User: The target is DnaJ homolog subfamily C member 24.

Target sequence: MMAFEQIPKKDWYSILGADPSASVSDLKQKYQKLVLMYHPDKQSADVPAGTVEECIQKFIEIDQAWKILGNEETKREYDLQRREDDLRNMGPVDAQVYLEEMCWNEEDHSFSLSCRCGGKYSVSKDEAEDVTLISCDTCSLIIELLHSG

Starting minibinder: GGEEKRELKELIALYAQILIILKEIIEEFEQDDDDDDEFLEELKELYKSYKKKFEKLAAKLAQ

In silico complex, binder last:
Amino acid sequence: MMAFEQIPKKDWYSILGADPSASVSDLKQKYQKLVLMYHPDKQSADVPAGTVEECIQKFIEIDQAWKILGNEETKREYDLQRREDDLRNMGPVDAQVYLEEMCWNEEDHSFSLSCRCGGKYSVSKDEAEDVTLISCDTCSLIIELLHSG
Amino acid sequence: GGEEKRELKELIALYAQILIILKEIIEEFEQDDDDDDEFLEELKELYKSYKKKFEKLAAKLAQ
């Protein structure tokens, strides 16, 4: 179970209690329910400071999640980072390649490279600067896309 | 004495922080004229409830 690197970064979908495939509209409803749920009025008549502070922490956490997931641009950036983290956790990469080693496809506006399994690695031009790991479309192999500084 | 007043001031500050957070959320969703009227009304009631608690604590500090 616990490894010293298994303390996860905050999963904003989990904080909202939502599936990563949820729409922004569904995420909004989750956010609104949580905001209304966390308040100390459901406590005893004398509300201790720790309970109020816990409520504040929940509001801040929920609001942070909404600031990322409630905006399409920030949500896209967050989802890309999550995908890269998931791919890196799948194991070591098969190869490291520079973008100029990949073939440009004018029709798709994408870069591609043949996989040793017979499939291919591909990344769209729009995503190429934001992506460092590309998975094969056919097997489980992964390559790392190197960017020159 | 002084310790009780310090603890009461800390609690008042926590309620003030909740009120600030709630007001910011209310202002955000008032600008977003999506179908949020029920949420806004419930949130405004929550704000009023916390404000009453804040005012009771402030009155207790003044004693």

All structures and effects on binding discussed here are computed predictions, not measurements.

For the first candidate, is binding lower or higher after the binder mutation L14Y?

Model: Neither; predicted binding is essentially the same. L14, in the binder's first helix, lies against the target's A49, V52, E53 and I56. Tyrosine keeps E53 and I56 and hydrogen-bonds to E53, but gives up A49 and V52, apparently an even trade. The starting design remains the current lead.

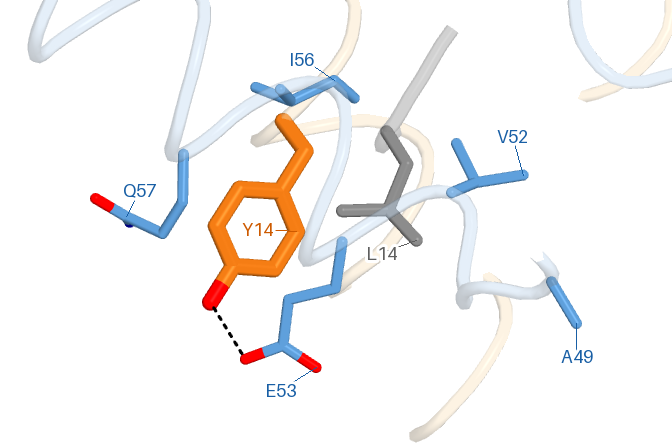
L14Y beside target A49, V52, E53 and I56, with the old side chain gray, the new one orange and target residues blue. The close-ups each come from a single predicted structure, whose polar contacts are dashed; the text counts only contacts that most of the models share.

User: Is the Y50F version a better binder than the current lead?

Model: No, they are predicted to be on par. In the second helix, either ring rests on the target's H39 and P40, so the hydroxyl seems dispensable. The lead stays.

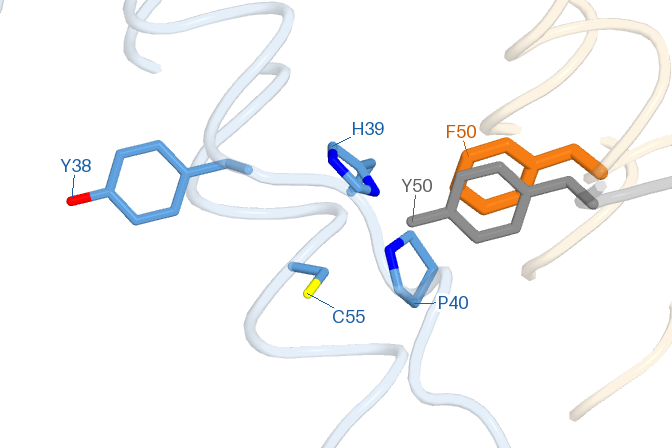
Y50F with target Y38, H39 and P40.

User: Say what L14I, I21T, I25V and E28K together do to the interaction.

Model: They loosen it greatly in the prediction, and are dropped. In the lead, L14 covers the target's surface around I56, I21 meets F59, I25 meets V35, and E28 hydrogen-bonds to W66 despite sitting near the acidic D63. The candidate cannot be placed reliably, so its contacts are unknown. Thinning the first helix's hydrophobic face may hurt, but no single mutation can be blamed.

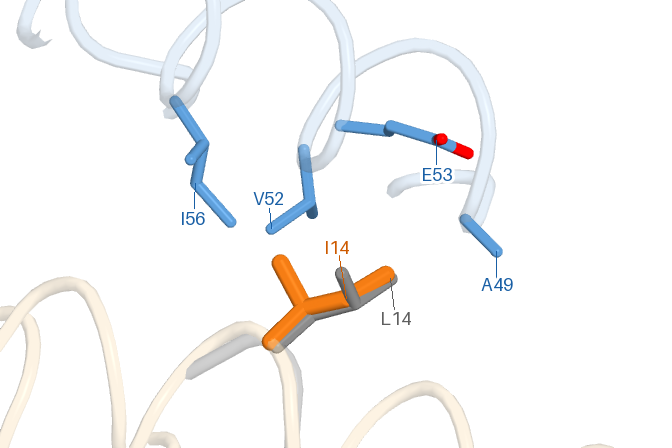
L14I, with the candidate laid onto the earlier design's pose, near target A49, V52, E53 and I56.

User: What's the binding verdict on I25V, S49G, K53L and E55M?

Model: Indifferent: no real predicted change. The shorter V25 loses the target's V35 and only grazes Y31 and D63. Binder L53 settles against the target's A45, where lysine merely brushed D41 and V47. Binder G49 hardly reaches the target, and position 55 makes no lasting contact either way. The lead is unchanged.

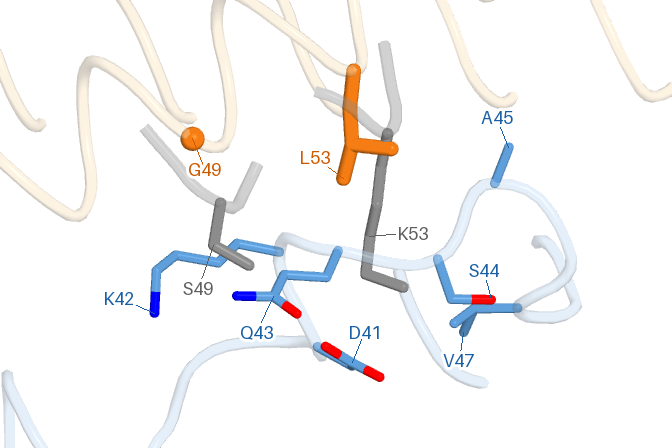
K53L and S49G by the target stretch from D41 to A45, and V47.

User: Is binding lower or higher after L46M?

Model: Neither; it is computed to be about the same. The flexible methionine, in the second helix, keeps the target's H39 and adds V35, while binder S49 and K53 come against P40. The first helix, however, loses contacts with the target's V35, A49 and I56, which may cancel the gain. The lead stands.

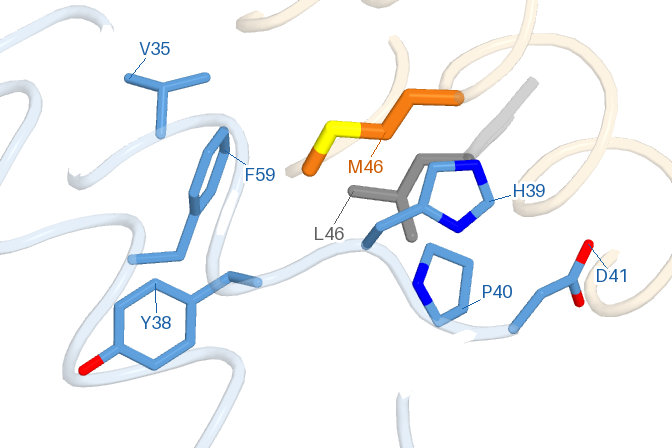
L46M among target V35, Y38, H39, P40 and F59.

User: Is the version with both L46M and K53R a better binder than the current lead?

Model: Yes, it is predicted to be better, and becomes the current lead. M46 now reaches the target's Y38 and F59 as well as H39. Where lysine barely met the target's loop, R53 lies on P40, hydrogen-bonds to its backbone and forms a salt bridge with D41. Binder Y50 also gains a hydrogen bond to the backbone of target Y38.

Since L46M alone changes little, K53R makes the difference, at least alongside M46. Arginine's broad, charged tip probably suits a loop that offers both a carboxylate and a backbone carbonyl.

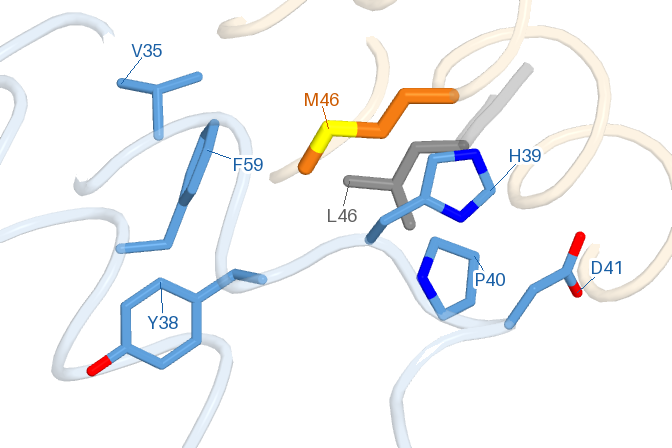
L46M in this candidate, with target Y38, H39, P40 and F59.

User: Say what I18M does to the interaction.

Model: It tightens the predicted interaction and is carried forward. Position 18, in the first helix, touches the target's I56 and F59 both before and after. Unbranched methionine may fit that hydrophobic patch more comfortably than isoleucine, but the contacts do not explain the gain.

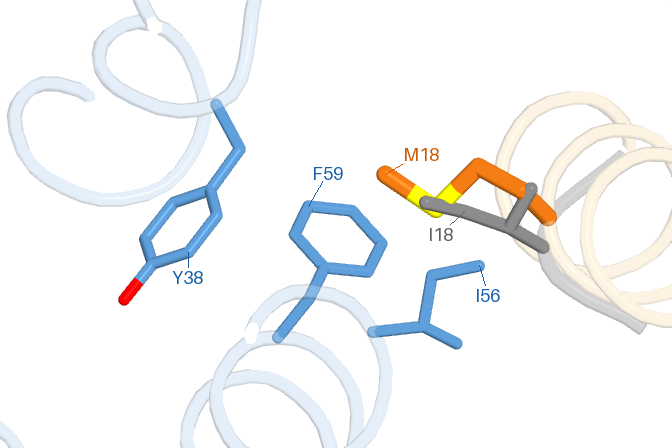
I18M with target Y38, I56 and F59.

User: What's the verdict on Q17K, I21T, F29D and E45K?

Model: Unfavorable: weaker predicted binding, so the lead stays. Binder F29 sits against the target's K28, Y31 and W66, whereas aspartate holds none of them. T21 keeps the target's F59 but loses I60, which K17 now touches; position 45 still only skims H39. The bonds from binder E28 to W66 and binder R53 to D41 also go. Lost hydrophobic contact is a plausible cause, though the mutations are not separated.

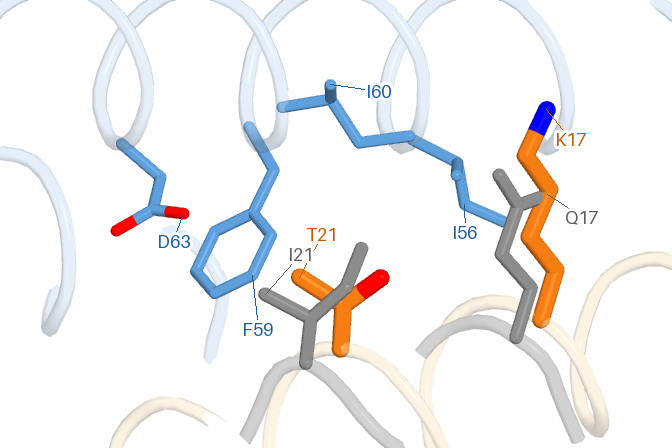
I21T and Q17K facing target I56, F59, I60 and D63.

User: Is binding lower or higher after E7Y and L14Y?

Model: Neither; modelled binding is much the same. Binder Y7 reaches the target's A49, where glutamate had no stable partner, and Y14 exchanges E53 for V52 and C55 while keeping I56. Meanwhile, binder Y15 leaves target V52 and R53 loses its hydrogen bond to P40. The extra aromatic bulk seems to redistribute contact, and neither mutation is kept.

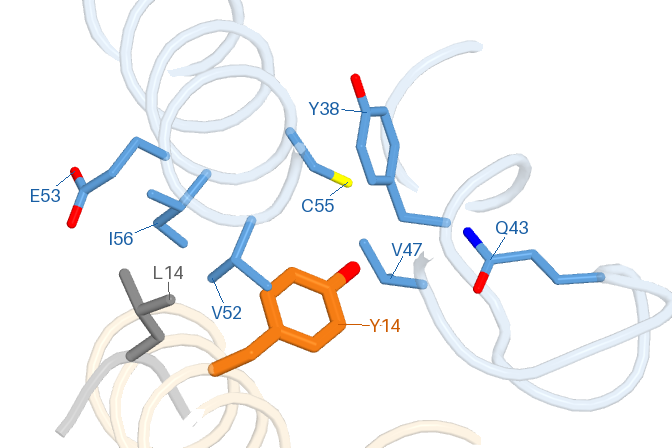
L14Y with target V52, E53, C55 and I56.

User: Is the A13R and Y50F version a better binder than the current lead?

Model: No, it is predicted to be poorer, and is set aside. Position 13 does not engage the target as either residue. F50 stays on the target's P40 but has no hydroxyl for the Y38 backbone, and binder E28 loses its hydrogen bond to W66. Those losses might matter, but Y50F alone is neutral in the starting design, so the cause is uncertain.

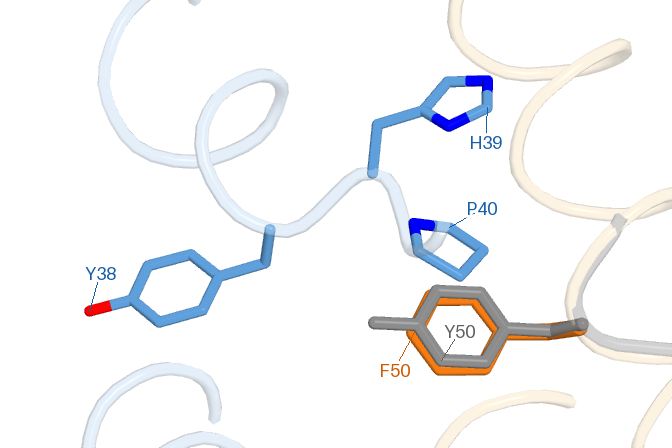
Y50F next to target Y38, H39 and P40.

User: Say what L11I, M18K, D36N and Y50G do to the interaction.

Model: Nothing notable; the predicted interaction holds. Binder I11 shifts from the target's V52 to A49. K18 keeps I56 and F59, as lysine's long carbon chain allows, and adds P40 and a salt bridge to D41. In the binder's loop, N36 replaces a salt bridge to target K28 with a hydrogen bond and retains Q32. G50 gives up the target's Y38 and P40, but its backbone bonds to D41. New polar contacts may offset the losses, and the lead is retained.

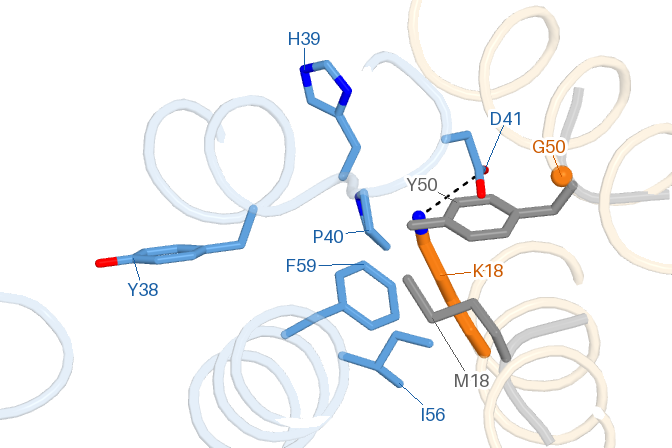
M18K and Y50G around target Y38, P40, D41, I56 and F59.

User: What's the verdict on M18A?

Model: Indifferent: no real change is predicted. Alanine still touches the target's F59 but loses I56, which binder Y50 picks up, and binder E24 forms a salt bridge with target K67. Neighbors appear to compensate, so methionine's advantage over isoleucine is unlikely to be a simple matter of size. The lead keeps M18.

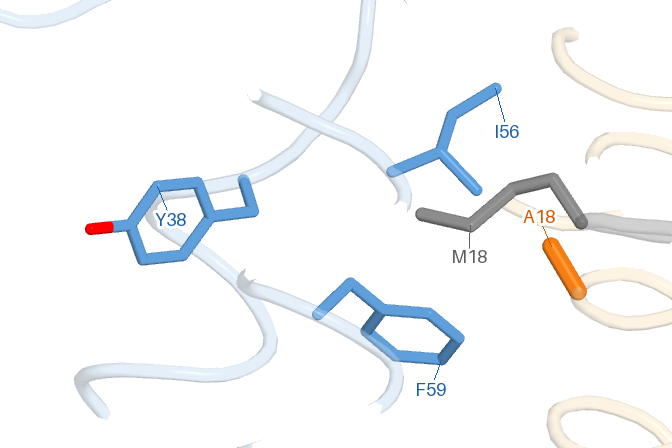
M18A near target Y38, I56 and F59.

User: Is binding lower or higher after L14I, I21G, F29L and R53L?

Model: Lower, by prediction, so the lead stays. Binder I14 adds the target's A49 and V52, but G21 abandons F59 and I60, and L29 no longer holds K28, Y31 or W66. Binder L53 only brushes the target's P40 and cannot make arginine's hydrogen bond or salt bridge. The losses are spread across both helices, and any of them could contribute.

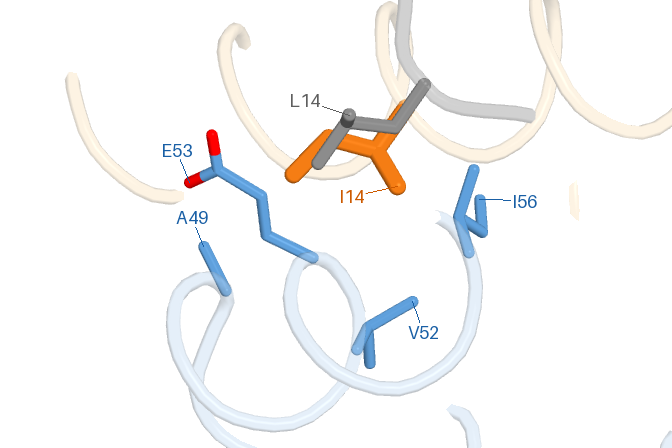
L14I against target A49, V52, E53 and I56.

User: Is the version with E10I, L14Y, I21L and E45D a better binder than the current lead?

Model: Yes, it is predicted to be better, and takes over as the current lead. Binder E10 sat near the target's E53, a like charge; isoleucine removes that repulsion and rests on A49. Y14 leaves E53 and spans the target's V47, V52 and I56, while L21 keeps F59 and swaps I60 for I56. Binder D45 hydrogen-bonds to the target's H39, though it lies near the acidic D41.

A better hydrophobic match along the first helix is a reasonable inference, but no mutation earns sole credit, and L14Y brings no gain in the earlier candidates.

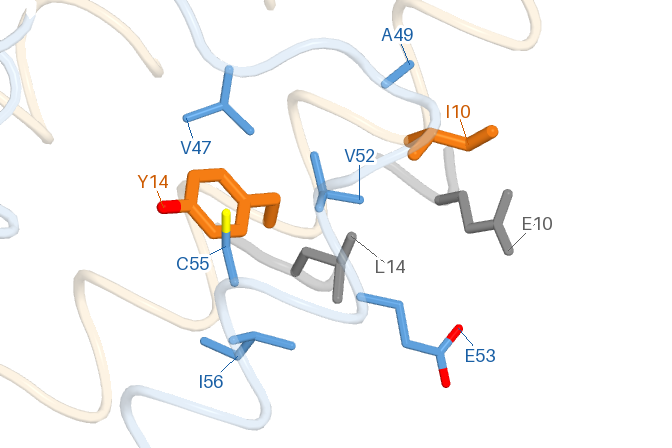
L14Y and E10I with target V47, A49, V52, E53 and I56.

User: Say what S49G and Y50F do to the interaction.

Model: Nothing notable; it is expected to hold. Glycine loses serine's hydrogen bond to the target's D41 and most of its contact with P40. F50 stays on P40 and leans on target Y38 instead of bonding to its backbone. These hydroxyls seem to add little, and the lead is unchanged.

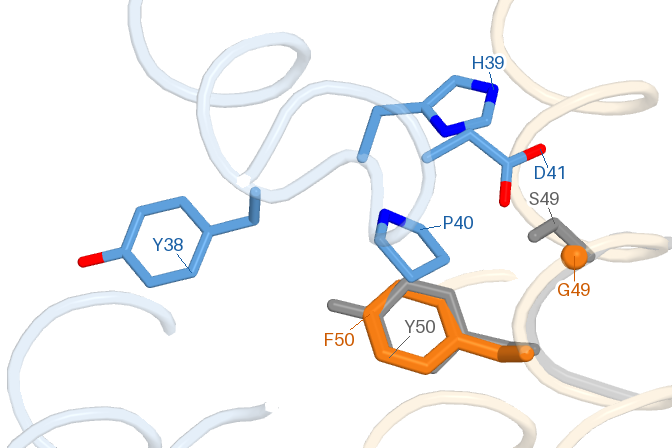
Y50F and S49G alongside target Y38, P40 and D41.

User: What's the verdict on L11W, D36Y, Y50M and R53H?

Model: Unfavorable: much weaker predicted binding, and none is kept. The shorter, mostly neutral H53 loses arginine's hold on the target's P40, D41 and D46. M50 trades the target's Y38 and P40 for H39. Binder Y36 still touches the target's K28 and Q32 but forms no salt bridge, and bulky W11 moves from A49 to V52. Losing the arginine is a likely contributor, though it is not tested alone.

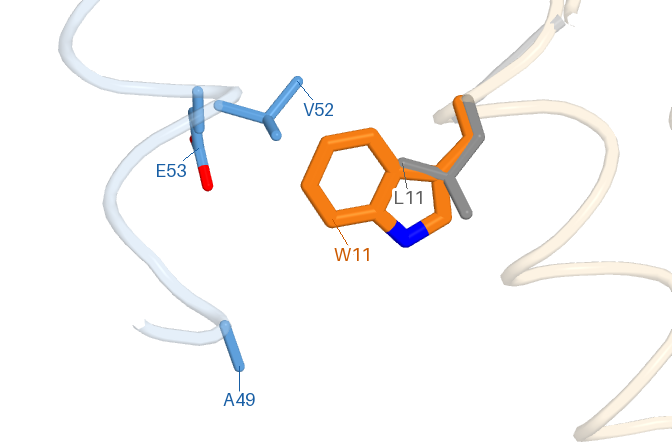
L11W, with the old binder laid onto the new pose, near target A49, V52 and E53.

User: Is binding lower or higher after Y50F alone in the current lead?

Model: Neither; predicted binding is essentially the same. The ring stays on the target's P40, and packing against Y38 replaces the hydrogen bond to its backbone. The hydroxyl again looks optional, which suggests that its loss alone does not explain the decline seen with A13R. The lead keeps Y50.

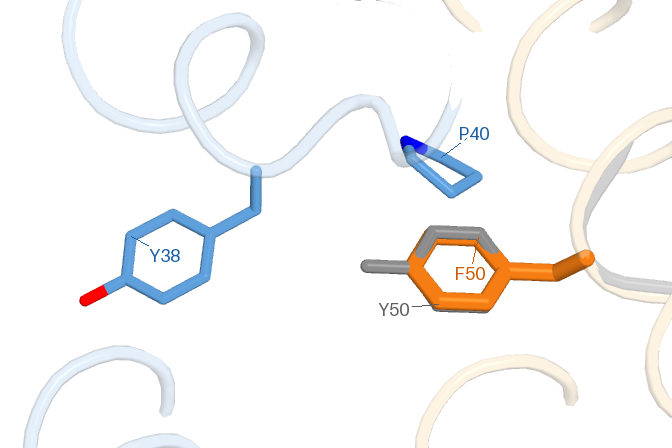
Y50F with target Y38 and P40.

User: Which design is best overall?

Model: The current lead, carrying E10I, L14Y, I18M, I21L, E45D, L46M and K53R. It is predicted to bind far better than the starting design, with a confidently modelled interface.

Final sequence: GGEEKRELKILIAYYAQMLILLKEIIEEFEQDDDDDDEFLEELKDMYKSYKKRFEKLAAKLAQ

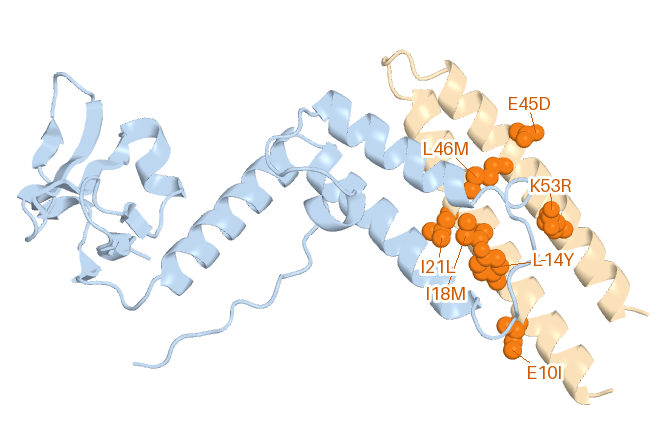
The whole final complex, with the target pale blue, the binder pale orange and side chains that differ from the start as orange spheres.

User: What does this target want from a binder?

Model: The predictions favor a largely hydrophobic first helix, with binder I10, Y14, M18, L21 and I25 covering the target's A49, V52, I56 and F59, and aromatic F29 against Y31. Position 18 does better with methionine than isoleucine, yet tolerates alanine.

On the second helix, they favor arginine at 53, which grips the target's P40 and the acidic D41 and D46; this is the best-supported polar choice. Binder F39 and M46 supply hydrophobic contact from the target's Q32 to H39, and either tyrosine or phenylalanine serves at 50. Binder D34 and D36 pair with the target's K28, although asparagine at 36 is tolerated in one combination.

The predictions argue against threonine or glycine at 21, and against replacing F29 or R53. Each occurs only in candidates with weaker predicted binding, but always alongside other mutations, so their individual costs remain uncertain.